# Minibinder edits against a Pseudomonadota response regulatory domain-containing protein

Target sequence: MTSTPSSTHTDEQEYLYTALVVDDSAAIRKQLELELRSANIKAEFAETGEEALEKSAQKLYDLIFLDVIMPGIDGYEVCRKMRTSKAMKKTPIIMLSGKTSPLDEVQGVIAGASTYLTKPVQPEQFQKTLTRVSKWLTNFAR

Starting binder: MSKEQEDRILKFLEIFFKKYKENGVVFYDELDEDYFDALGEYNDNGTFYVEDDEDMIRLAEKYLEILRERQ

Co-folded model of the target and the binder:
């Protein structure tokens, strides 16, 4: 099984989609980069909500992973601001949360989240979410 | 927040979580026009603005009541 030298082929392949991963933890950003690459999605990063808003204003991402708890503006405020953009009305925004209370869920939905993932991020659940999003992207991006 | 606006948000939450339970992800283009019409003056960006923290808490409590009654 040498279906192509994995390191060379994957590093130089043209990705189908681009995601913005917004989290101040380097470990989370690295984990998500590896998971996204396996789904042919290029990861770009922001460490703060302000950086995320700046980057999303300069480039339209196909999907966004957004940490809830961050110094400065929190993930709900970021999500709400992103949704005020007509270009981002339908962009999947996946919240990353250590909390799953009903209040947190309602807060996320009202802010415009498409779903949430509980930290620590479990690879099986993450890949299920990616499968749904990738399937939608093939239909929507056409 | 008016009672009418509150009822619209609660209806949207019910629709959202029904789709969320089915698919694990809700895609806003899959919320058809009937859902938007039922929600009334839904935000063009697919969000509602709730300014007051007490209004947010009350919405969450009422939503929990709806969930408990349906189980």

All structures and binding outcomes here are computed predictions, with no measured affinities behind them.

## Step 1: leucine 13 to lysine, tyrosine 63 to tryptophan

Binder Leu13, in helix 1, rests against target Val106, Val109 and Ile110, and Tyr63, in helix 3, also meets Val106. With both edits, predicted affinity falls sharply and no reliable pose emerges. A charge on this hydrophobic patch is a plausible cause, though the larger ring could contribute. The starting design remains the parent, the best design so far.

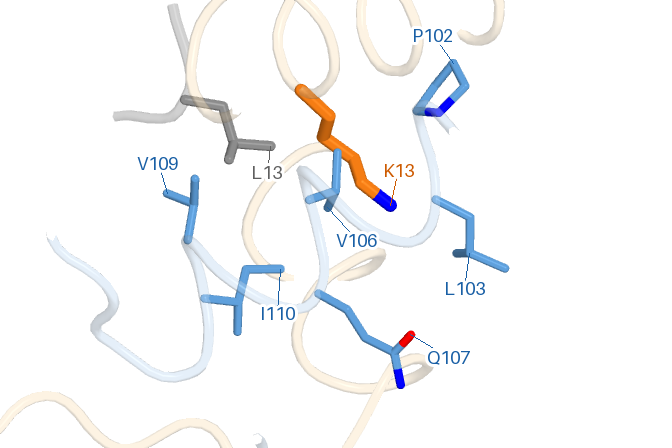
Leucine 13 to lysine, overlaid on the parent's pose near target Val106, Val109 and Ile110, with the old side chain gray, the new one orange and target residues blue. These views use one predicted model apiece and draw its polar contacts as dashes; a bond that most other predictions lack is treated as absent in the text.

## Step 2: asparagine 43 to tyrosine

Asn43, in binder helix 2, has no consistent contact with the target. The variant is a better predicted binder and becomes the parent. Tyr43 only grazes target Arg83, while the contacts of binder Phe27 with Arg132 and Ala60 with Leu103 disappear. The ring may help cover the interface's edge, but the contacts explain little.

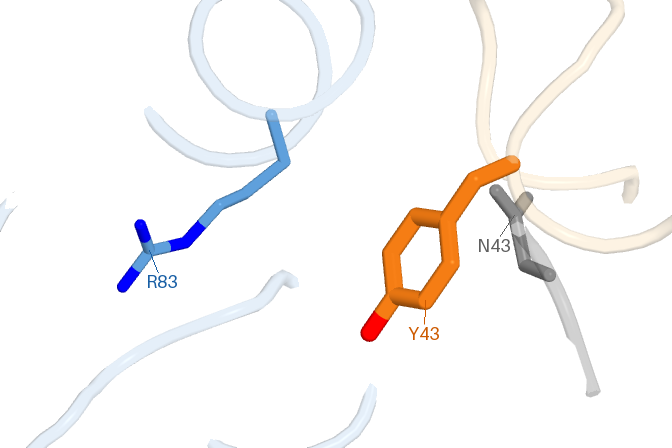
Asparagine 43 to tyrosine, beside target Arg83.

## Step 3: valine 25 to phenylalanine

Val25, in the binder loop after helix 1, lies against target Ser114, Thr115 and Arg132. Predicted affinity is essentially unchanged, so the parent stays. Phe25 trades Arg132 for Pro92, Ile94, Thr129 and Val133. Elsewhere, binder Val50 gains a backbone hydrogen bond to Arg80 and Tyr28 leaves Arg83. The site appears to have room for a ring, without a net benefit here.

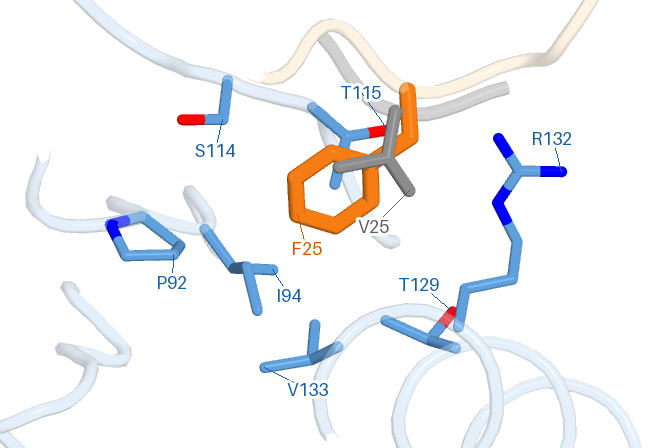
Valine 25 to phenylalanine, among target Pro92, Ile94, Ser114, Thr115 and Val133.

## Step 4: leucine 13 to glutamine, isoleucine 57 to proline

Binder Leu13 covers target Val106, Val109 and Ile110, while Ile57, in helix 3, brushes Leu103 and Gln107. The modelled interaction gets much weaker, and the pair is dropped. No dependable pose remains. Glutamine puts a polar group on a greasy surface and proline can disrupt a helix, so either could be responsible.

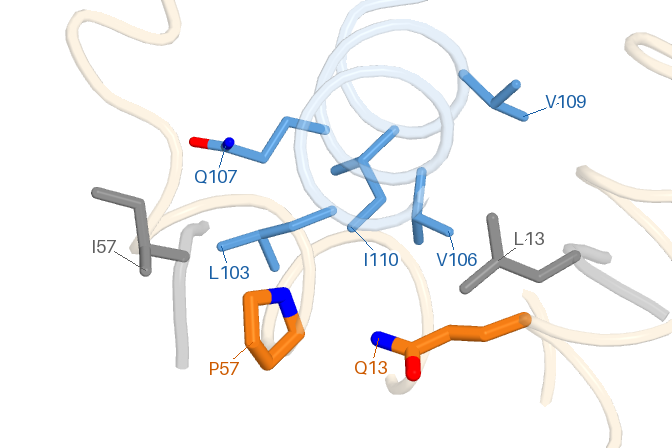
Leucine 13 to glutamine and isoleucine 57 to proline, overlaid on the parent's pose near target Leu103, Val106, Gln107, Val109 and Ile110.

## Step 5: glycine 24 to tryptophan, tyrosine 63 to isoleucine

The backbone of binder Gly24, in a loop, hydrogen-bonds to target Thr115, and Tyr63 leans on Val106. This variant is predicted to bind far more weakly and is set aside. Its placement on the target is uncertain. The loop may need glycine's small size and flexibility, but the loss of the Tyr63 ring could also matter.

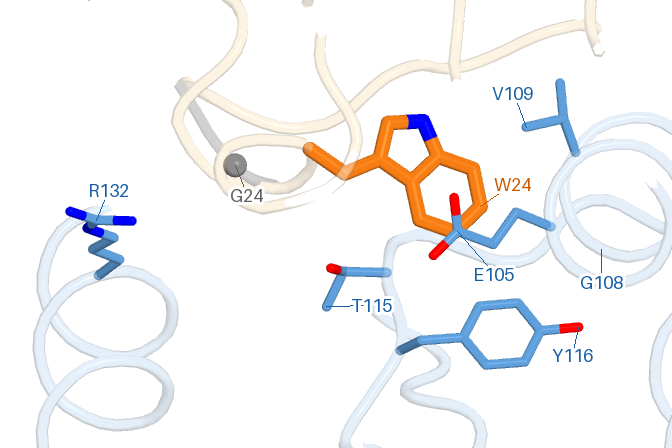
Glycine 24 to tryptophan, near target Val109, Thr115, Tyr116 and Arg132.

## Step 6: glycine 46 to tyrosine, methionine 56 to leucine

Binder Gly46 sits in a loop with no steady target contact, whereas Met56, in helix 3, nestles against target Tyr76, Gln107 and Ile110. Predicted affinity falls, and the parent is kept. Tyr46 finds no partner, and Leu56 loses Tyr76 and only skims the others, although binder Phe12 gains Val109. Branched leucine probably lacks methionine's reach; replacing the glycine may also strain its loop.

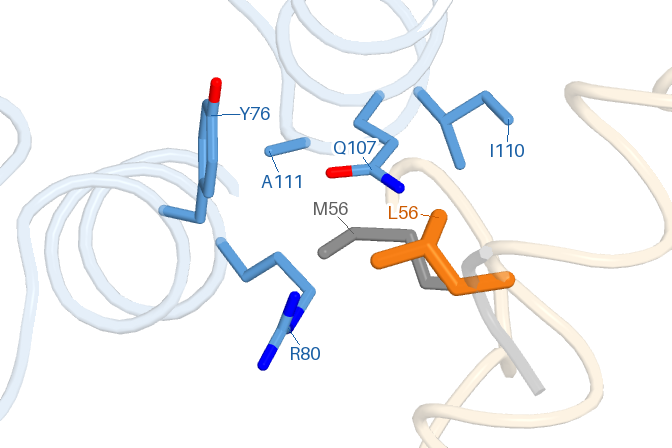
Methionine 56 to leucine, near target Tyr76, Gln107 and Ile110.

## Step 7: leucine 13 to alanine

This step edits only binder Leu13, which sits on target Val106, Val109 and Ile110. The result is a much poorer predicted binder, with no trustworthy pose, and is discarded. Alanine adds no charge and suits a helix, so lost hydrophobic bulk is the likely cause. Lysine and glutamine would also replace that nonpolar surface poorly.

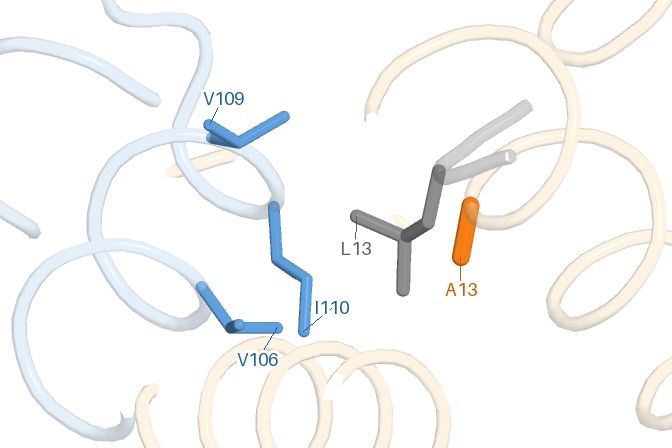
Leucine 13 to alanine, overlaid on the parent's pose beside target Val106, Val109 and Ile110.

## Step 8: aspartate 29 to threonine, tyrosine 43 to tryptophan

Binder Asp29, in a loop, touches target Lys90, Trp136 and Phe140 and hydrogen-bonds to Trp136, while Tyr43 grazes Arg83. The modelled interaction weakens greatly, leaving the parent in place. Yet Thr29 keeps those contacts and Trp43 sits more fully on Arg83. Among other shifts, binder Leu64 loses Leu103 and Val106. Removing a negative charge near Lys90 may matter, but the contacts give no clear explanation.

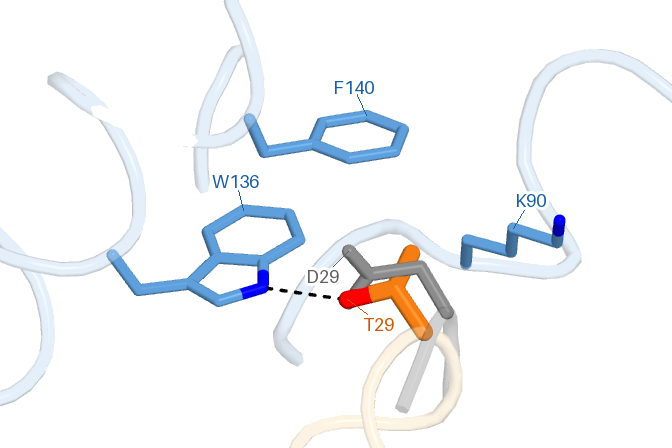
Aspartate 29 to threonine, with target Lys90, Trp136 and Phe140.

## Step 9: phenylalanine 36 to tyrosine, glutamate 51 to tryptophan

Phe36, in binder helix 2, has no steady target partner, and loop residue Glu51 lightly touches target Arg80. Predicted affinity drops steeply, and neither edit is kept. Tyr36 just reaches Lys89, Trp51 brushes Ile110, and binder Tyr28 loses Arg83. Giving up an acid near Arg80 or disturbing the binder's own packing could contribute.

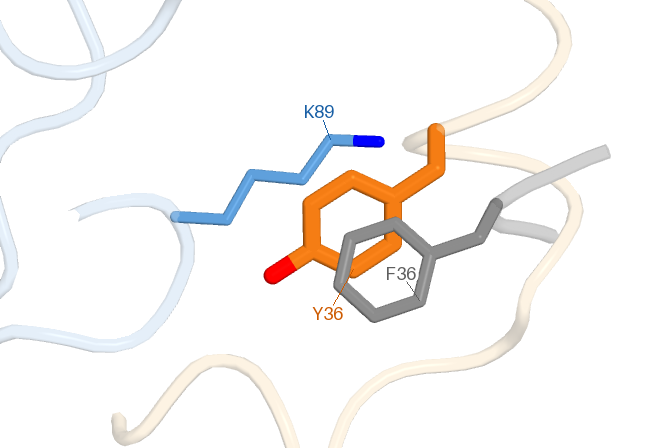
Phenylalanine 36 to tyrosine, beside target Lys89.

## Step 10: aspartate 29 to proline, phenylalanine 36 to methionine

Binder Asp29 contacts target Lys90, Phe140 and Trp136, hydrogen-bonding to the last, while Phe36 has no lasting contact. The pair makes a far poorer predicted binder and is not carried forward. Pro29 retains only packing against Trp136, and Met36 gains nothing. As in step 8, the charge near Lys90 is gone, here with the hydrogen bond too, but neither step isolates position 29.

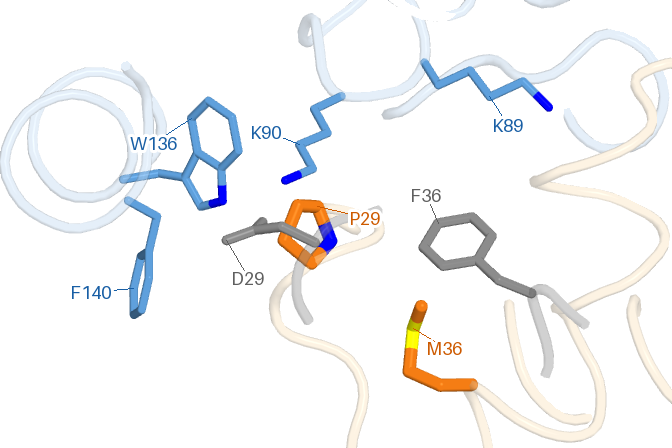
Aspartate 29 to proline and phenylalanine 36 to methionine, near target Lys89, Lys90, Trp136 and Phe140.

## Step 11: valine 26 to glutamine

Binder Val26, in a loop, forms a backbone-to-backbone hydrogen bond with target Ser114. The edited design is predicted to bind much more weakly, so the parent stands. Gln26 hardly meets Ser114, binder Phe16 and Val25 lose it too, and Phe27 leaves Pro92. Valine favors an extended backbone, so it probably holds this segment in shape to pair with the target.

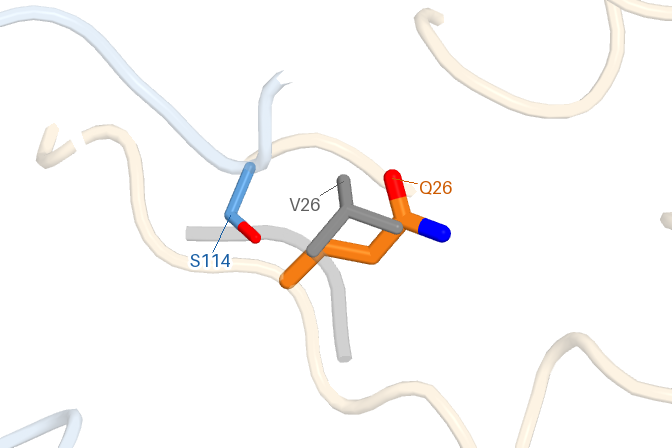
Valine 26 to glutamine, beside target Ser114.

## Step 12: phenylalanine 17 to tyrosine, valine 25 to phenylalanine

Phe17, in binder helix 1, lies on target Val106 and Val109, and Val25 meets Ser114, Thr115 and Arg132. The modelled interaction gets stronger, and this design becomes the parent. Tyr17 adds Glu105, while Phe25 adds Pro92, Ile94 and Val133. Binder Tyr20 switches its hydrogen bond from Thr115 to Glu105, and Ile9 and Phe12 engage the target as Phe16 loses contacts. Because Phe25 alone made little difference, the gain probably comes from Tyr17, whose hydroxyl suits a polar rim, or from the combination.

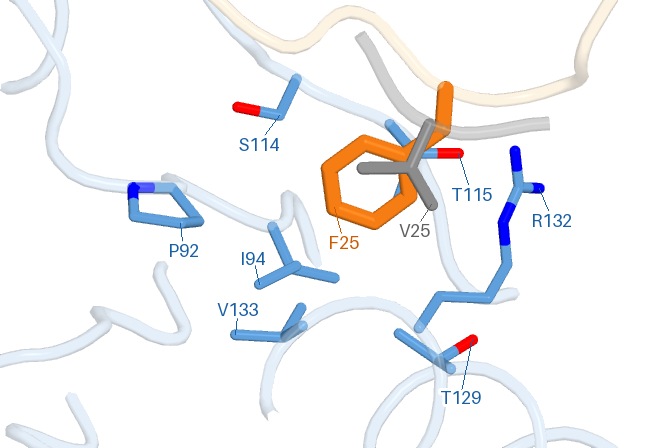
Valine 25 to phenylalanine, with target Pro92, Ile94, Ser114, Thr115, Arg132 and Val133.

## Step 13: aspartate 37 to asparagine, valine 50 to isoleucine

Asp37, in binder helix 2, forms a salt bridge with target Lys89, and loop residue Val50 skims Arg80 and Ile110. Predicted affinity holds about level, and the parent is retained. Asn37 loses the bridge, while Ile50 makes the same light contacts as valine. The bridge seems to be worth little, perhaps because water competes for it.

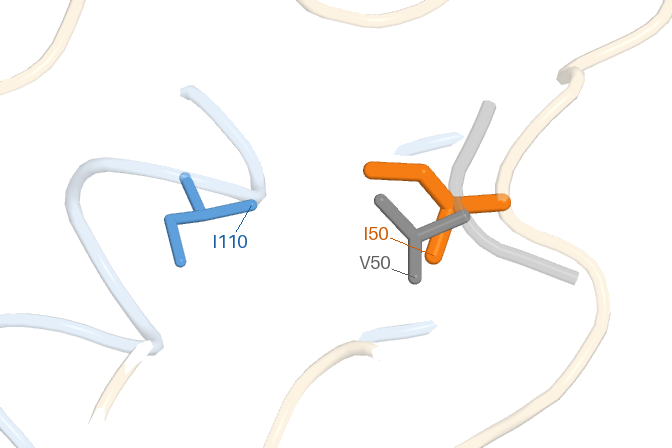
Valine 50 to isoleucine, beside target Ile110.

## Step 14: alanine 60 to tryptophan

Ala60, in binder helix 3, sits against target Val106. Predicted affinity falls a long way, and the edit is dropped. No convincing pose is found. The helix probably lies too close to the target here to admit a large side chain.

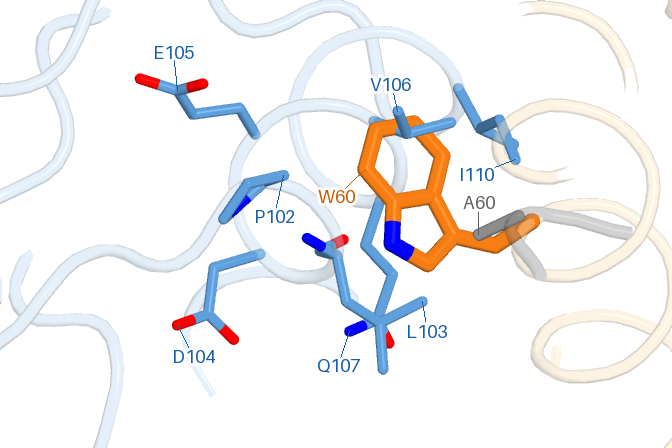
Alanine 60 to tryptophan, overlaid on the parent's pose near target Leu103, Val106 and Gln107.

## Step 15: phenylalanine 27 to glutamine, alanine 60 to isoleucine

Binder Phe27, in a loop, rests on target Arg132, Val133 and Trp136, and Ala60 on Val106. Together the edits give a much weaker modelled interaction with no settled pose, and the parent stays. Glutamine gives up aromatic packing and isoleucine may crowd Val106; their effects cannot be separated.

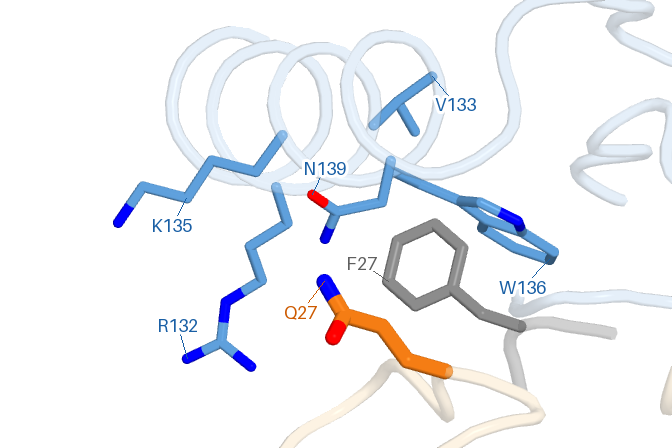
Phenylalanine 27 to glutamine, near target Arg132, Val133 and Trp136.

## Step 16: aspartate 52 to threonine, aspartate 53 to asparagine

Binder Asp52, in a loop, has no steady target contact, and Asp53, in helix 3, lies close to target Asp74. The variant is predicted to bind more tightly and takes over as parent. Thr52 brushes Arg80, and Asn53 hydrogen-bonds to Asp74 and Arg80. Binder Ile57 and Ala60 also settle against Gln107, and Asp29 against Trp136. Replacing like-charge repulsion with hydrogen bonds is the likeliest reason, although neither edit is tested alone.

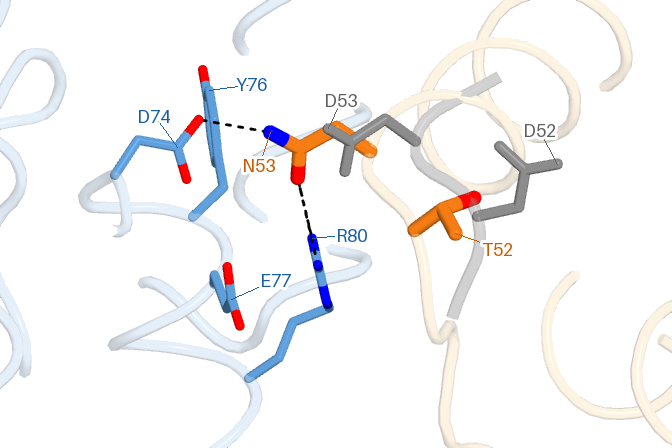
Aspartate 52 to threonine and aspartate 53 to asparagine, near target Asp74, Tyr76, Glu77 and Arg80.

## Step 17: tyrosine 28 to leucine, alanine 60 to arginine

Binder Tyr28, in a loop, lies against target Arg83, Gly112 and Ala113 and hydrogen-bonds to the Ala113 backbone. Ala60 touches Val106 and Gln107. This is a far poorer predicted binder, without a reliable pose, and it is set aside. Leucine lacks tyrosine's ring and hydroxyl, and arginine, like the other replacements at position 60, may be too large.

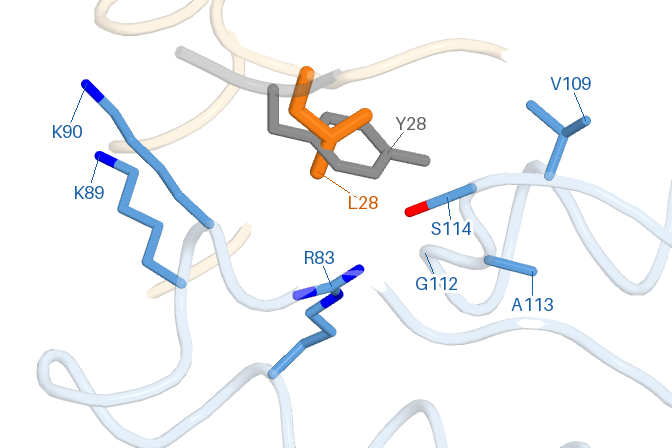
Tyrosine 28 to leucine, near target Arg83, Gly112 and Ala113.

## Step 18: tyrosine 17 to valine

Binder Tyr17 spans target Glu105 and Val106. The modelled interaction becomes far weaker, so tyrosine stays. The variant cannot be placed with confidence. Both phenylalanine and tyrosine support a pose, which suggests that the site needs a ring's reach; valine also fits helices less well.

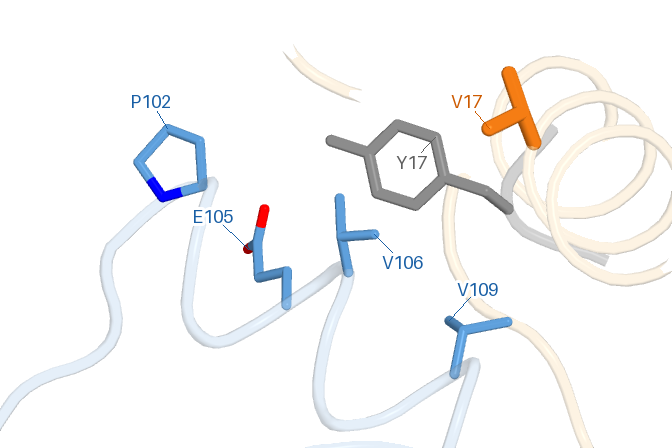
Tyrosine 17 to valine, overlaid on the parent's pose near target Glu105, Val106 and Val109.

## Step 19: leucine 13 to alanine, tyrosine 28 to phenylalanine

Binder Leu13 covers target Val106, Val109 and Ile110, while Tyr28 meets Arg83, Gly112 and Ala113, hydrogen-bonding to the last. Predicted affinity falls heavily, and the parent is kept. Ala13 only grazes Val109, and Phe28 loses Ala113 and the hydrogen bond. Binder Phe12 and Tyr20 also leave Val109, and Phe36 leaves Lys89. Given step 7, Ala13 could account for the fall, so the hydroxyl's value remains uncertain.

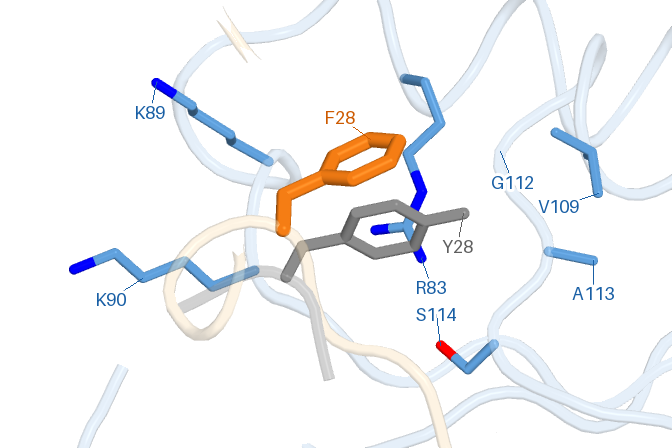
Tyrosine 28 to phenylalanine, near target Arg83, Gly112 and Ala113.

## Final design

The best design comes from step 16 and is predicted to bind far more tightly than the start, with a confidently modelled interface. It carries Tyr17, Phe25, Tyr43, Thr52 and Asn53.

Final sequence: MSKEQEDRILKFLEIFYKKYKENGFVFYDELDEDYFDALGEYYDNGTFYVETNEDMIRLAEKYLEILRERQ

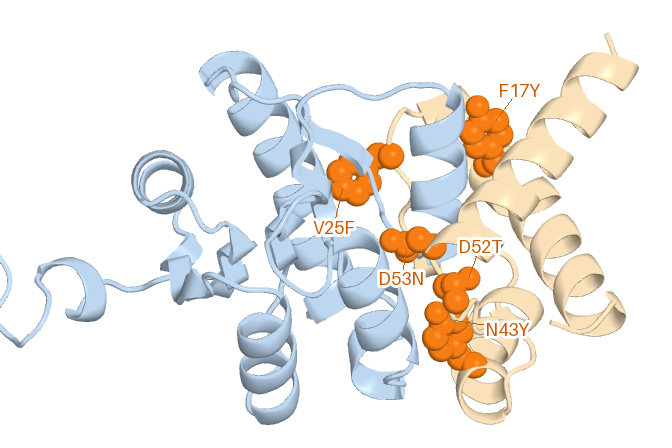
The whole final complex, with the target pale blue, the binder pale orange and side chains that differ from the start as orange spheres.

## What this target wants from a binder

The predictions favor close hydrophobic cover of target Val106, Val109 and Ile110: leucine at binder position 13, an aromatic ring at 17 and a small alanine at 60. Methionine at 56 also appears useful, though it is only edited in a pair.

They also favor a binder loop whose backbone pairs with target Ser114 and Thr115, supported by Val26 and probably Gly24. Position 25 accepts valine or phenylalanine. On evidence from paired edits, Phe27 against target Trp136, Tyr28 by Ala113 and Asp29 near Lys90 are worth keeping.

At the edges, the models prefer tyrosine at binder position 43 and neutral polar residues at 52 and 53, near target Asp74 and Arg80. They argue against shrinking Leu13 or making it polar, shortening residue 17, enlarging Ala60, disturbing the paired loop and placing an acid beside target Asp74.